The target was Ribonuclease PH from Cryobacterium, possibly a single domain of it.

Target sequence: MNKRAVLKKIRDAAKARGLDYREVELTNHTGIVVGETRSTIGRHSEVAEGTARAFYKQFEKELGKGWWR

Starting nanobody, numbered sequentially along the chain: QVQLVESGGGLVQAGGSLRLSCAASGNSFIFMEVGWYRQTPGSQRELVATIEWDINGYAGNTNYVDSVKGRFTISGDNAKNTVYLQMSSLKPEDTAVYYCNLLLYSRRTRRFEHYWGQGTQVTVSS

Backbone model:
């Protein structure tokens, strides 16, 4: 999957819920904050589908259970 | 405002060990990454090690420069807002001022911000 599409899906879901979405480049990863939740994702443009789903699940507290479906 | 306090430096013989601490005080922020850097007179600061925070605030991914791999370990204690650098098998070339750098997300400003500690001297005698 395309990393930019993965991040856009999170950003759009955050916007729909009135939550801040922020990105920052860390030493080795891209850092993401949605509301009070932080996480990281690799810098490669391709993201394995299982990795993308695990990443979406990390934001369930902010975006809702199963929000990506 | 965030304040950083480094400690744990000092004089040690080659082959010895030290543990550096970097404690953050203040409120209303989310840690993203902490890095340890070192600097000798006349040189630029160089990265030594980094630690990234994971989704629940637990310390996660670490990274090291080659010259310290296997000898230094970076770790975090989220309950104390503190990051450690455990240094073992110290060599005279590890002599430097060690600085921590904190990257955080400020809830107040809603921005990513960098903070540097004041530095702590590590001296390794041959």
């Amino acid at each position: 999957m395309n990393k930019r599409a993965v991040l856009k899906k999170i950003r759009d879901a955050a916007k729909a819920r009135g939550l801040d979405y922020r990105e920052v480049e860390l030493t080795n990863h891209t850092g993401i904050v949605v509301g009070e939740t932080r996480s990281t994702i690799g810098r490669h443009s391709e993201v394995a589908e299982g990795t993308a789903r695990a990443f979406y699940k990390q934001f369930e507290k902010e975006l809702g259970k199963g929000w990506w479906r | 405002q965030v304040q950083l306090v480094e400690s744990g430096g000092g004089l040690v013989q080659a082959g010895g060990s030290l543990r550096l601490s970097c404690a953050a005080s203040g409120n209303s922020f989310i840690f993203m990454e902490v890095g340890w850097y070192r600097q000798t007179p006349g040189s630029q600061r160089e990265l030594v090690a980094t630690i990234e925070w994971d989704i629940n605030g637990y310390a996660g991914n670490t990274n090291y420069v080659d010259s310290v791999k296997g000898r230094f370990t970076i770790s975090g204690d989220n309950a104390k807002n503190t990051v450690y650098l455990q240094m073992s098998s110290l060599k005279p070339e590890d002599t430097a001022v060690y600085y921590c750098n904190l990257l955080l997300y400020s809830r107040r400003t809603r921005r990513f911000e960098h903070y540097w500690g004041q530095g702590t001297q590590v001296t390794v005698s041959s």

All structures and outcomes here are model predictions, and none has been checked by experiment.

The first variant changed the binder's Asn56 to Thr, at a CDR2 position with no lasting target contact. The change was predicted to be harmless but no help. Threonine found no partner either, which probably explains the indifference, although the binder's Glu52 gained a hydrogen bond to the backbone of the target's His29.

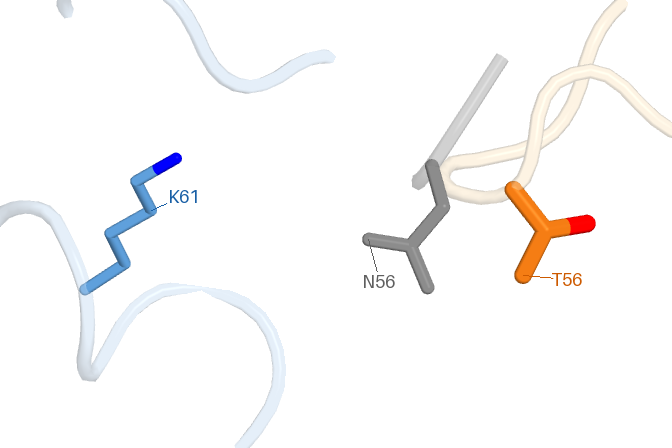
Asn56 to Thr beside the target's Lys61, with the old side chain in gray, the new one in orange and target residues in blue. In every panel, a dashed line is a polar contact in that particular model; the text follows the consensus of the predictions, so the two can differ.

Two changes came next, Glu52 to Lys in CDR2 and Phe112 to Met in CDR3. Glu52 had rested against the target's Leu26 and hydrogen-bonded to its His29, while Phe112 had covered the target's Arg22, Glu23, Val24 and Val33. This was a far poorer predicted binder, and it could not be placed reliably on the target. Losing either a hydrogen-bond acceptor or a broad aromatic face could have been responsible.

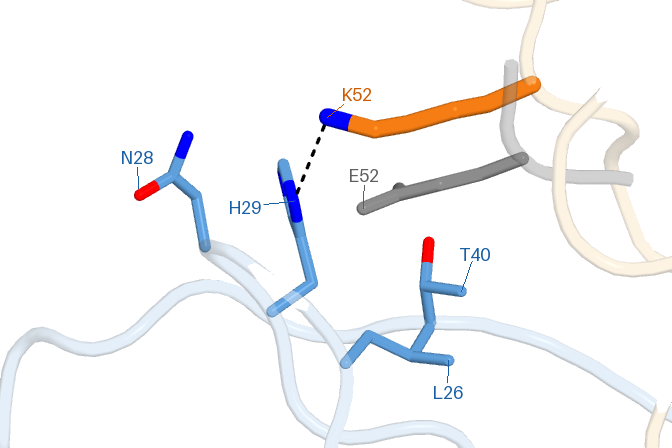
Glu52 to Lys, with the target's Leu26, Asn28, His29 and Thr40.

Glu33 to Lys in CDR1 was paired with Thr50 to His in CDR2. Both original residues touched the target's Thr27, with Glu33 hydrogen-bonding to its side chain and backbone and also contacting the target's Leu26. The pair was expected to hurt badly, and no dependable binding pose emerged. Lysine cannot accept hydrogen bonds as glutamate does, and histidine may have crowded the same loop.

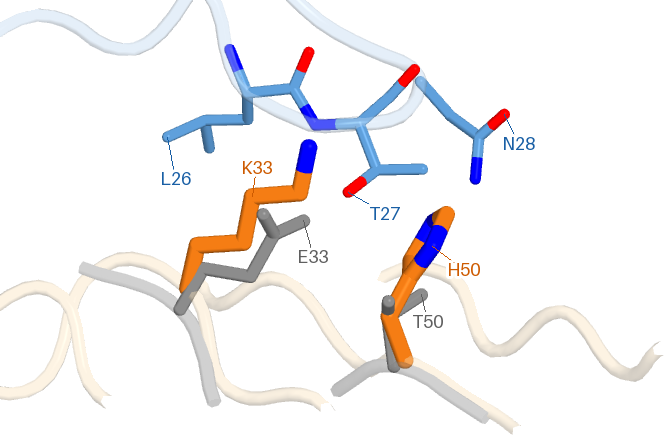
Glu33 to Lys and Thr50 to His, overlaid on the earlier pose, with the target's Leu26, Thr27 and Asn28.

Ile55 to Tyr altered a CDR2 residue that lay against the target's Thr37 and the helix residue Gln58. The change was predicted to be helpful, and the variant became the running best. Tyrosine kept the Gln58 contact and met the target's Ser39 in place of Thr37. Its flat ring and polar tip plausibly suited this polar surface better than a branched hydrocarbon.

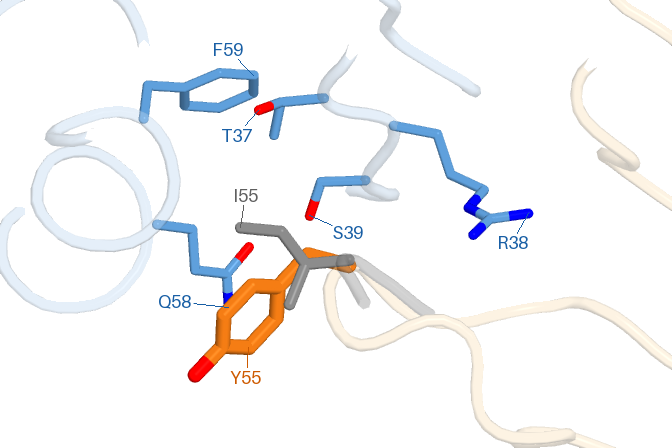
Ile55 to Tyr, with the target's Thr37, Arg38, Ser39, Gln58 and Phe59.

With Tyr55 in place, a variant combined Phe31 to Met in CDR1 with Arg111 to Glu in CDR3. Phe31 had bonded through its backbone to the target's Arg38, and Arg111 had no regular contact. The result was a better predicted binder, so both changes were carried forward. Met31 kept the backbone bond, Glu111 formed a salt bridge with the target's Arg22, and the binder's Glu52 added contacts with the target's Asn28 and His29 backbone. Charge complementarity is an attractive explanation, but neither change was tested alone.

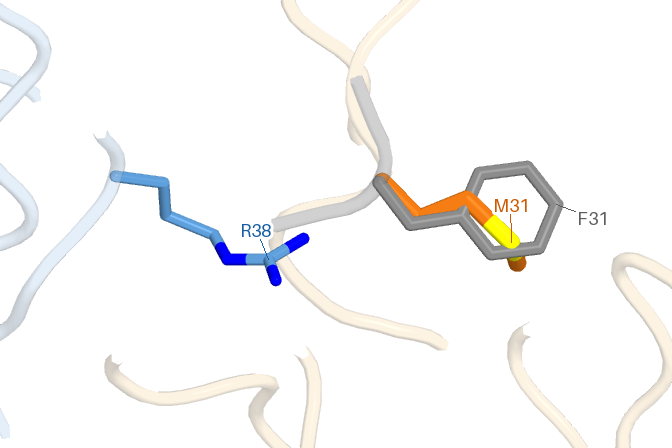
Phe31 to Met, with the target's Arg38.

Trp53 to Phe and Asp54 to Gly in CDR2 were tried with Leu103 to Val in CDR3. Trp53 had leaned on the target's Arg38, Asp54 had bonded to that arginine through its backbone, and Leu103 had touched the target's Val24. Together they were predicted to be harmless, and the running best stood. Both Arg38 interactions survived, presumably because phenylalanine still offered a ring and glycine the same backbone group. Val103 only grazed the target's Val24 and Leu26.

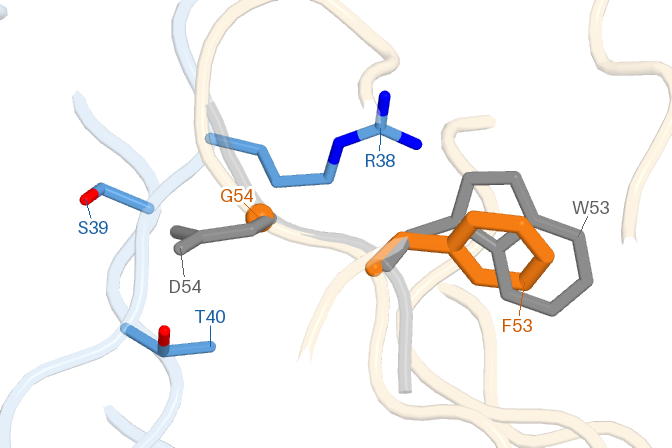
Trp53 to Phe and Asp54 to Gly, with the target's Arg38, Ser39 and Thr40.

Ile30 to Leu reshaped a CDR1 side chain that sat against the target's Glu36 and Arg38. It was expected neither to help nor to hurt and was not kept. Leucine only brushed those residues and the target's Val33, suggesting that close contact here was dispensable.

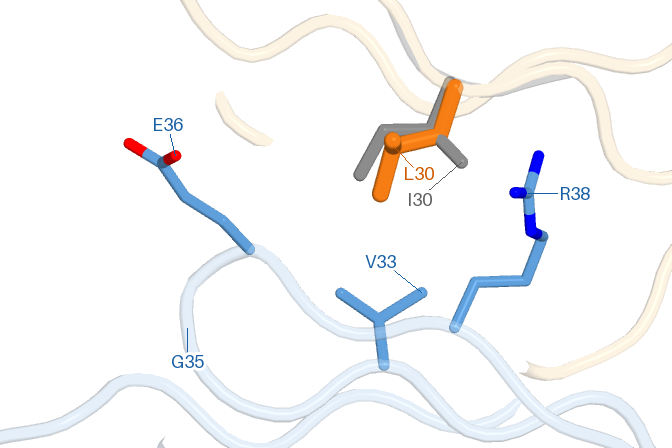
Ile30 to Leu, with the target's Val33, Gly35, Glu36 and Arg38.

Another variant made Ile30 to Pro, Asn56 to Asp and Gly57 to Asn. Ile30 had contacted the target's Glu36 and Arg38, Asn56 had no partner, and Gly57 had just reached that arginine. This combination was predicted to be harmful. Pro30 retained only Arg38, Asp56 stayed unengaged and Asn57 hydrogen-bonded to Arg38, while the binder's Phe29 settled against the target's Val33, Glu36 and Arg38. The added contacts did not explain the decline, though adding proline and removing glycine may have strained the loops.

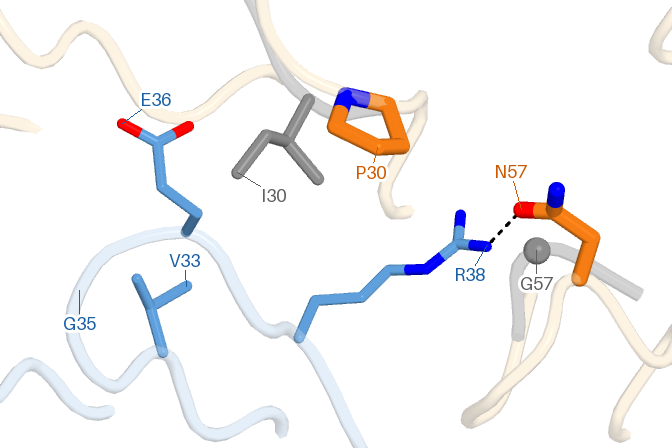
Ile30 to Pro and Gly57 to Asn, with the target's Val33, Gly35, Glu36 and Arg38.

In CDR3, Arg107 to Phe and Arg110 to Gly replaced residues that formed salt bridges with the target's Glu36 and Asp20, respectively. The variant was a poorer predicted binder. Phe107 still touched Glu36 and Gly110 kept a backbone bond to the target's Arg22, but both bridges were gone, a likely source of the cost. The binder's Ile30 also traded the target's Glu36 for its Val33.

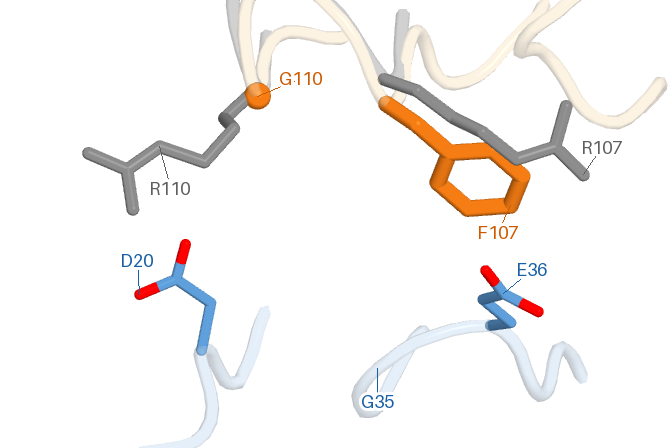
Arg107 to Phe and Arg110 to Gly, with the target's Asp20, Gly35 and Glu36.

Ile30 to Arg and Glu33 to Asp were then combined. Ile30 had met the target's Glu36 and Arg38, and Glu33 had hydrogen-bonded to the target's Thr27. These changes were expected to hurt severely, leaving no trustworthy pose. Aspartate kept the charge but may have been too short to reach Thr27, or the new arginine may have been repelled by the target's Arg38.

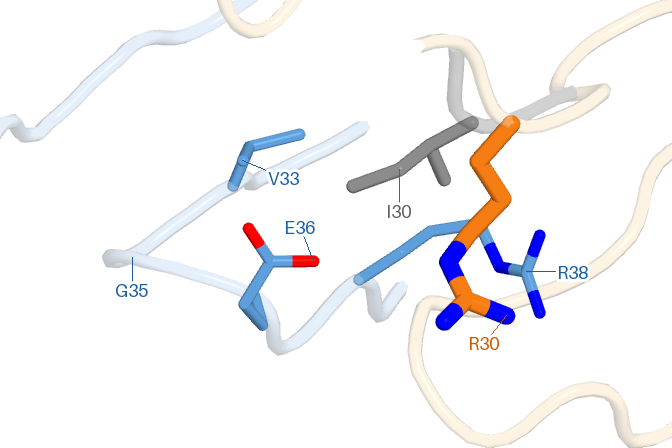
Ile30 to Arg, overlaid on the earlier pose, with the target's Val33, Gly35, Glu36 and Arg38.

Arg107 to Leu, on its own, replaced the salt-bridge partner of the target's Glu36. It was predicted to be harmless, without displacing the running best. Leucine stayed against Glu36, and the binder's Asp54 gained a hydrogen bond to the target's Ser39. The bridge therefore seemed expendable, which pointed to Gly110 or the bulk of Phe107 as the trouble in the earlier CDR3 pair.

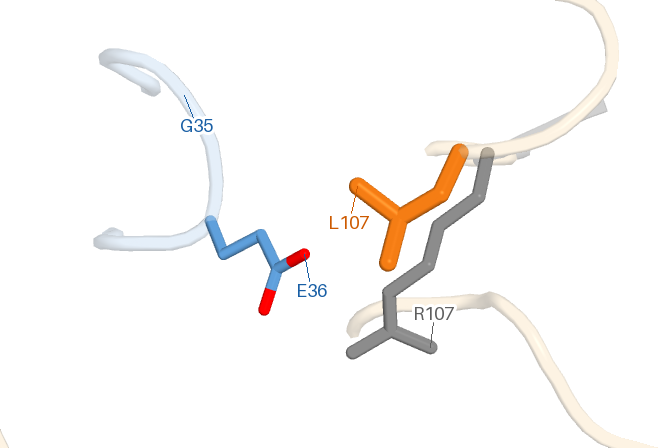
Arg107 to Leu, with the target's Gly35 and Glu36.

Trp53 to Pro removed the aromatic ring lying along the target's Arg38. That was expected to hurt. Proline made a backbone bond to Arg38 instead, and the binder's Glu52 lost its contacts with the target's Asn28 and His29 backbone. Since phenylalanine had been tolerated here, the likely causes were the missing aromatic face and a distorted CDR2.

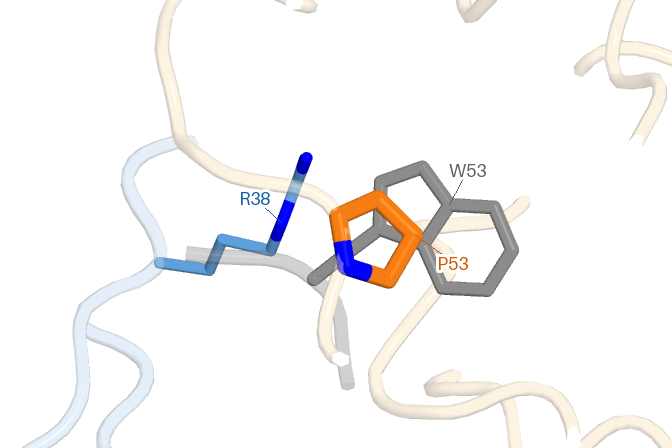
Trp53 to Pro, with the target's Arg38.

Ile30 to Leu and Arg107 to Leu returned together, joined by Asn56 to Gly. Ile30 had touched the target's Glu36 and Arg38, Arg107 had paired with that glutamate, and Asn56 had been unengaged. The three were predicted to be helpful and entered the running best. Both leucines lay against Glu36, Gly56 skimmed Arg38, and the binder's Asp54 gained contact with the target's Thr40. Each leucine had been neutral alone, so glycine may have let CDR2 settle closer, or the changes may have worked only in combination.

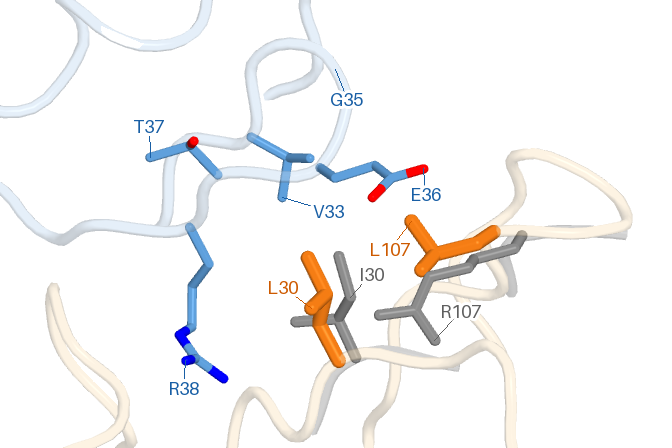
Ile30 to Leu and Arg107 to Leu, with the target's Val33, Gly35, Glu36, Thr37 and Arg38.

Leu30 to Phe enlarged a side chain that now touched only the target's Glu36. A poorer predicted binder resulted. The ring reached the target's Val33 and Arg38 as well, so the contacts did not account for the loss. It may simply have been too bulky to fit comfortably.

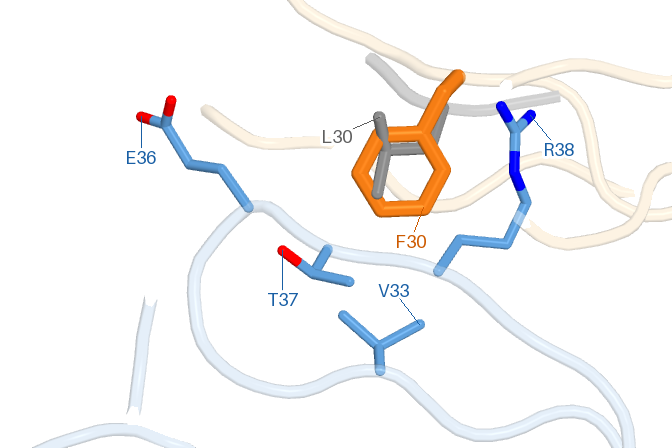
Leu30 to Phe, with the target's Val33, Glu36, Thr37 and Arg38.

Glu33 to Asn, Trp53 to Leu and Leu103 to Met came as a set. Glu33 had bonded to the target's Thr27, Trp53 had flanked its Arg38, and Leu103 had lightly touched its Val24 and Leu26. The set was predicted to be very harmful, and its placement on the target was uncertain. Losing Glu33 was again a suspect, though the aromatic ring at position 53 went too.

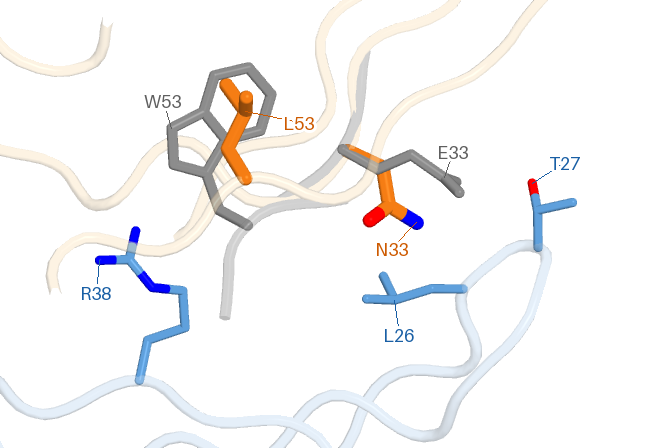
Glu33 to Asn and Trp53 to Leu, overlaid on the earlier pose, with the target's Leu26, Thr27 and Arg38.

Glu33 to Tyr was combined with Tyr55 to Thr and Arg110 to Gln. Glu33 had held the target's Thr27, Tyr55 had spanned its Thr37, Ser39 and Gln58, and Arg110 had bridged to its Asp20. This variant was a much poorer predicted binder. Tyr33 and Thr55 made only glancing contacts, and Gln110 touched Asp20 without a salt bridge. The binder's Glu52 and Asp54 lost interactions too, suggesting a broad loosening that could not be pinned on one change.

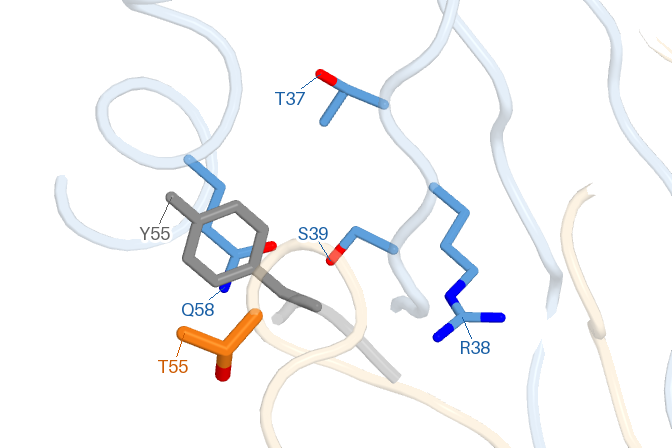
Tyr55 to Thr, with the target's Thr37, Arg38, Ser39 and Gln58.

Tyr55 to Ser, Arg110 to Asn and Glu111 to Trp replaced the ring against the target's Thr37, Ser39 and Gln58 and the salt-bridge partners of its Asp20 and Arg22. The combination was expected to hurt. Ser55 kept Ser39 and Gln58 and bonded backbone to backbone with the target's Arg38, Asn110 hydrogen-bonded to Asp20, and Trp111 found no partner. The new bonds apparently did not offset the lost charge pairs, the missing ring and the broken bonds between the binder's Asp54 and the target's Thr40.

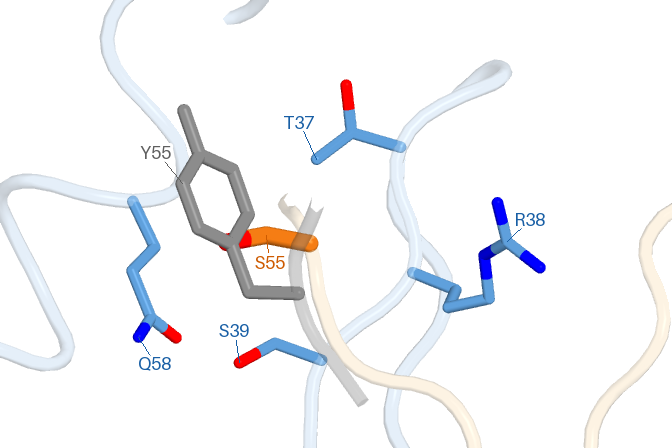
Tyr55 to Ser, with the target's Thr37, Arg38, Ser39 and Gln58.

Glu52 to Lys was also tried with Tyr55 to Trp and Leu107 to Gly. Glu52 had hydrogen-bonded to the target's backbone from Thr27 to His29 and to the His29 side chain. Tyr55 had covered the target's Thr37, Ser39 and Gln58, and Leu107 its Glu36. The changes were predicted to be strongly harmful. Lys52 still touched the target's Leu26 and His29 but bonded only to the Thr27 backbone, Trp55 retained only Gln58, and Gly107 lost contact. Both Lys52 variants fared very poorly, implicating the lost carboxylate without isolating it.

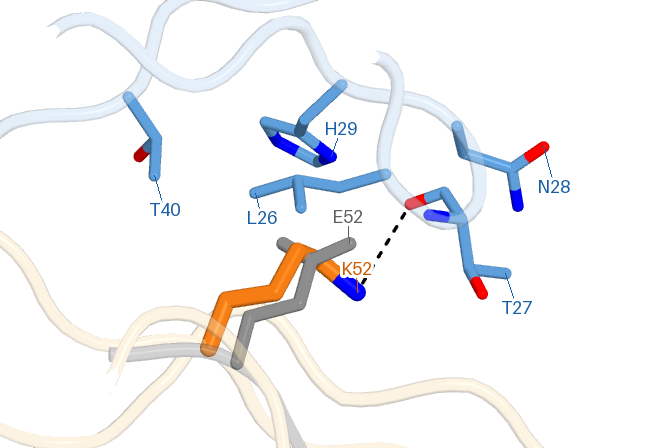
Glu52 to Lys, with the target's Leu26, Thr27, Asn28, His29 and Thr40.

The best design overall carried Ile30 to Leu, Phe31 to Met, Ile55 to Tyr, Asn56 to Gly, Arg107 to Leu and Arg111 to Glu. It was a far better predicted binder than the start, with a confidently modelled interface.

Final sequence: QVQLVESGGGLVQAGGSLRLSCAASGNSFLMMEVGWYRQTPGSQRELVATIEWDYGGYAGNTNYVDSVKGRFTISGDNAKNTVYLQMSSLKPEDTAVYYCNLLLYSLRTREFEHYWGQGTQVTVSS

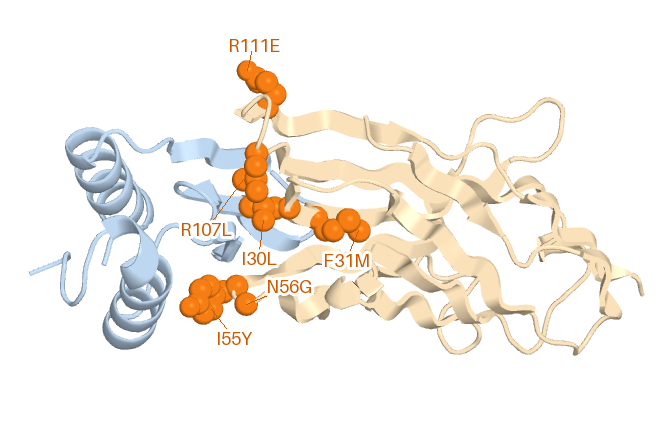
The final complex, with the target in pale blue, the binder in pale orange and side chains that differ from the start as orange spheres.

The predictions favored glutamates at binder positions 33 and 52, hydrogen-bonding to the target's Thr27 to His29 stretch. Every variant replacing either was a far poorer predicted binder, although each also carried other changes. Along the target's Arg38, they favored an aromatic residue at binder position 53, with backbone bonds from positions 31 and 54. Tyr55, against the target's Ser39 and Gln58, was the only change predicted to help by itself.

In CDR3, the favored arrangement paired the binder's Arg110 and Glu111 with the target's Asp20 and Arg22, and kept Phe112 over the target's Val24 and Val33. The binder's Met32 and Tyr105 also met that Val33 but were never varied. Near the target's Glu36, medium aliphatic side chains at binder positions 30 and 107 sufficed, and glycine at position 56 belonged to the best combination. The predictions argued against phenylalanine at position 30, proline at 53 and, less directly, lysine in place of Glu33 or Glu52. Extra contacts alone were no guarantee of a better predicted binder.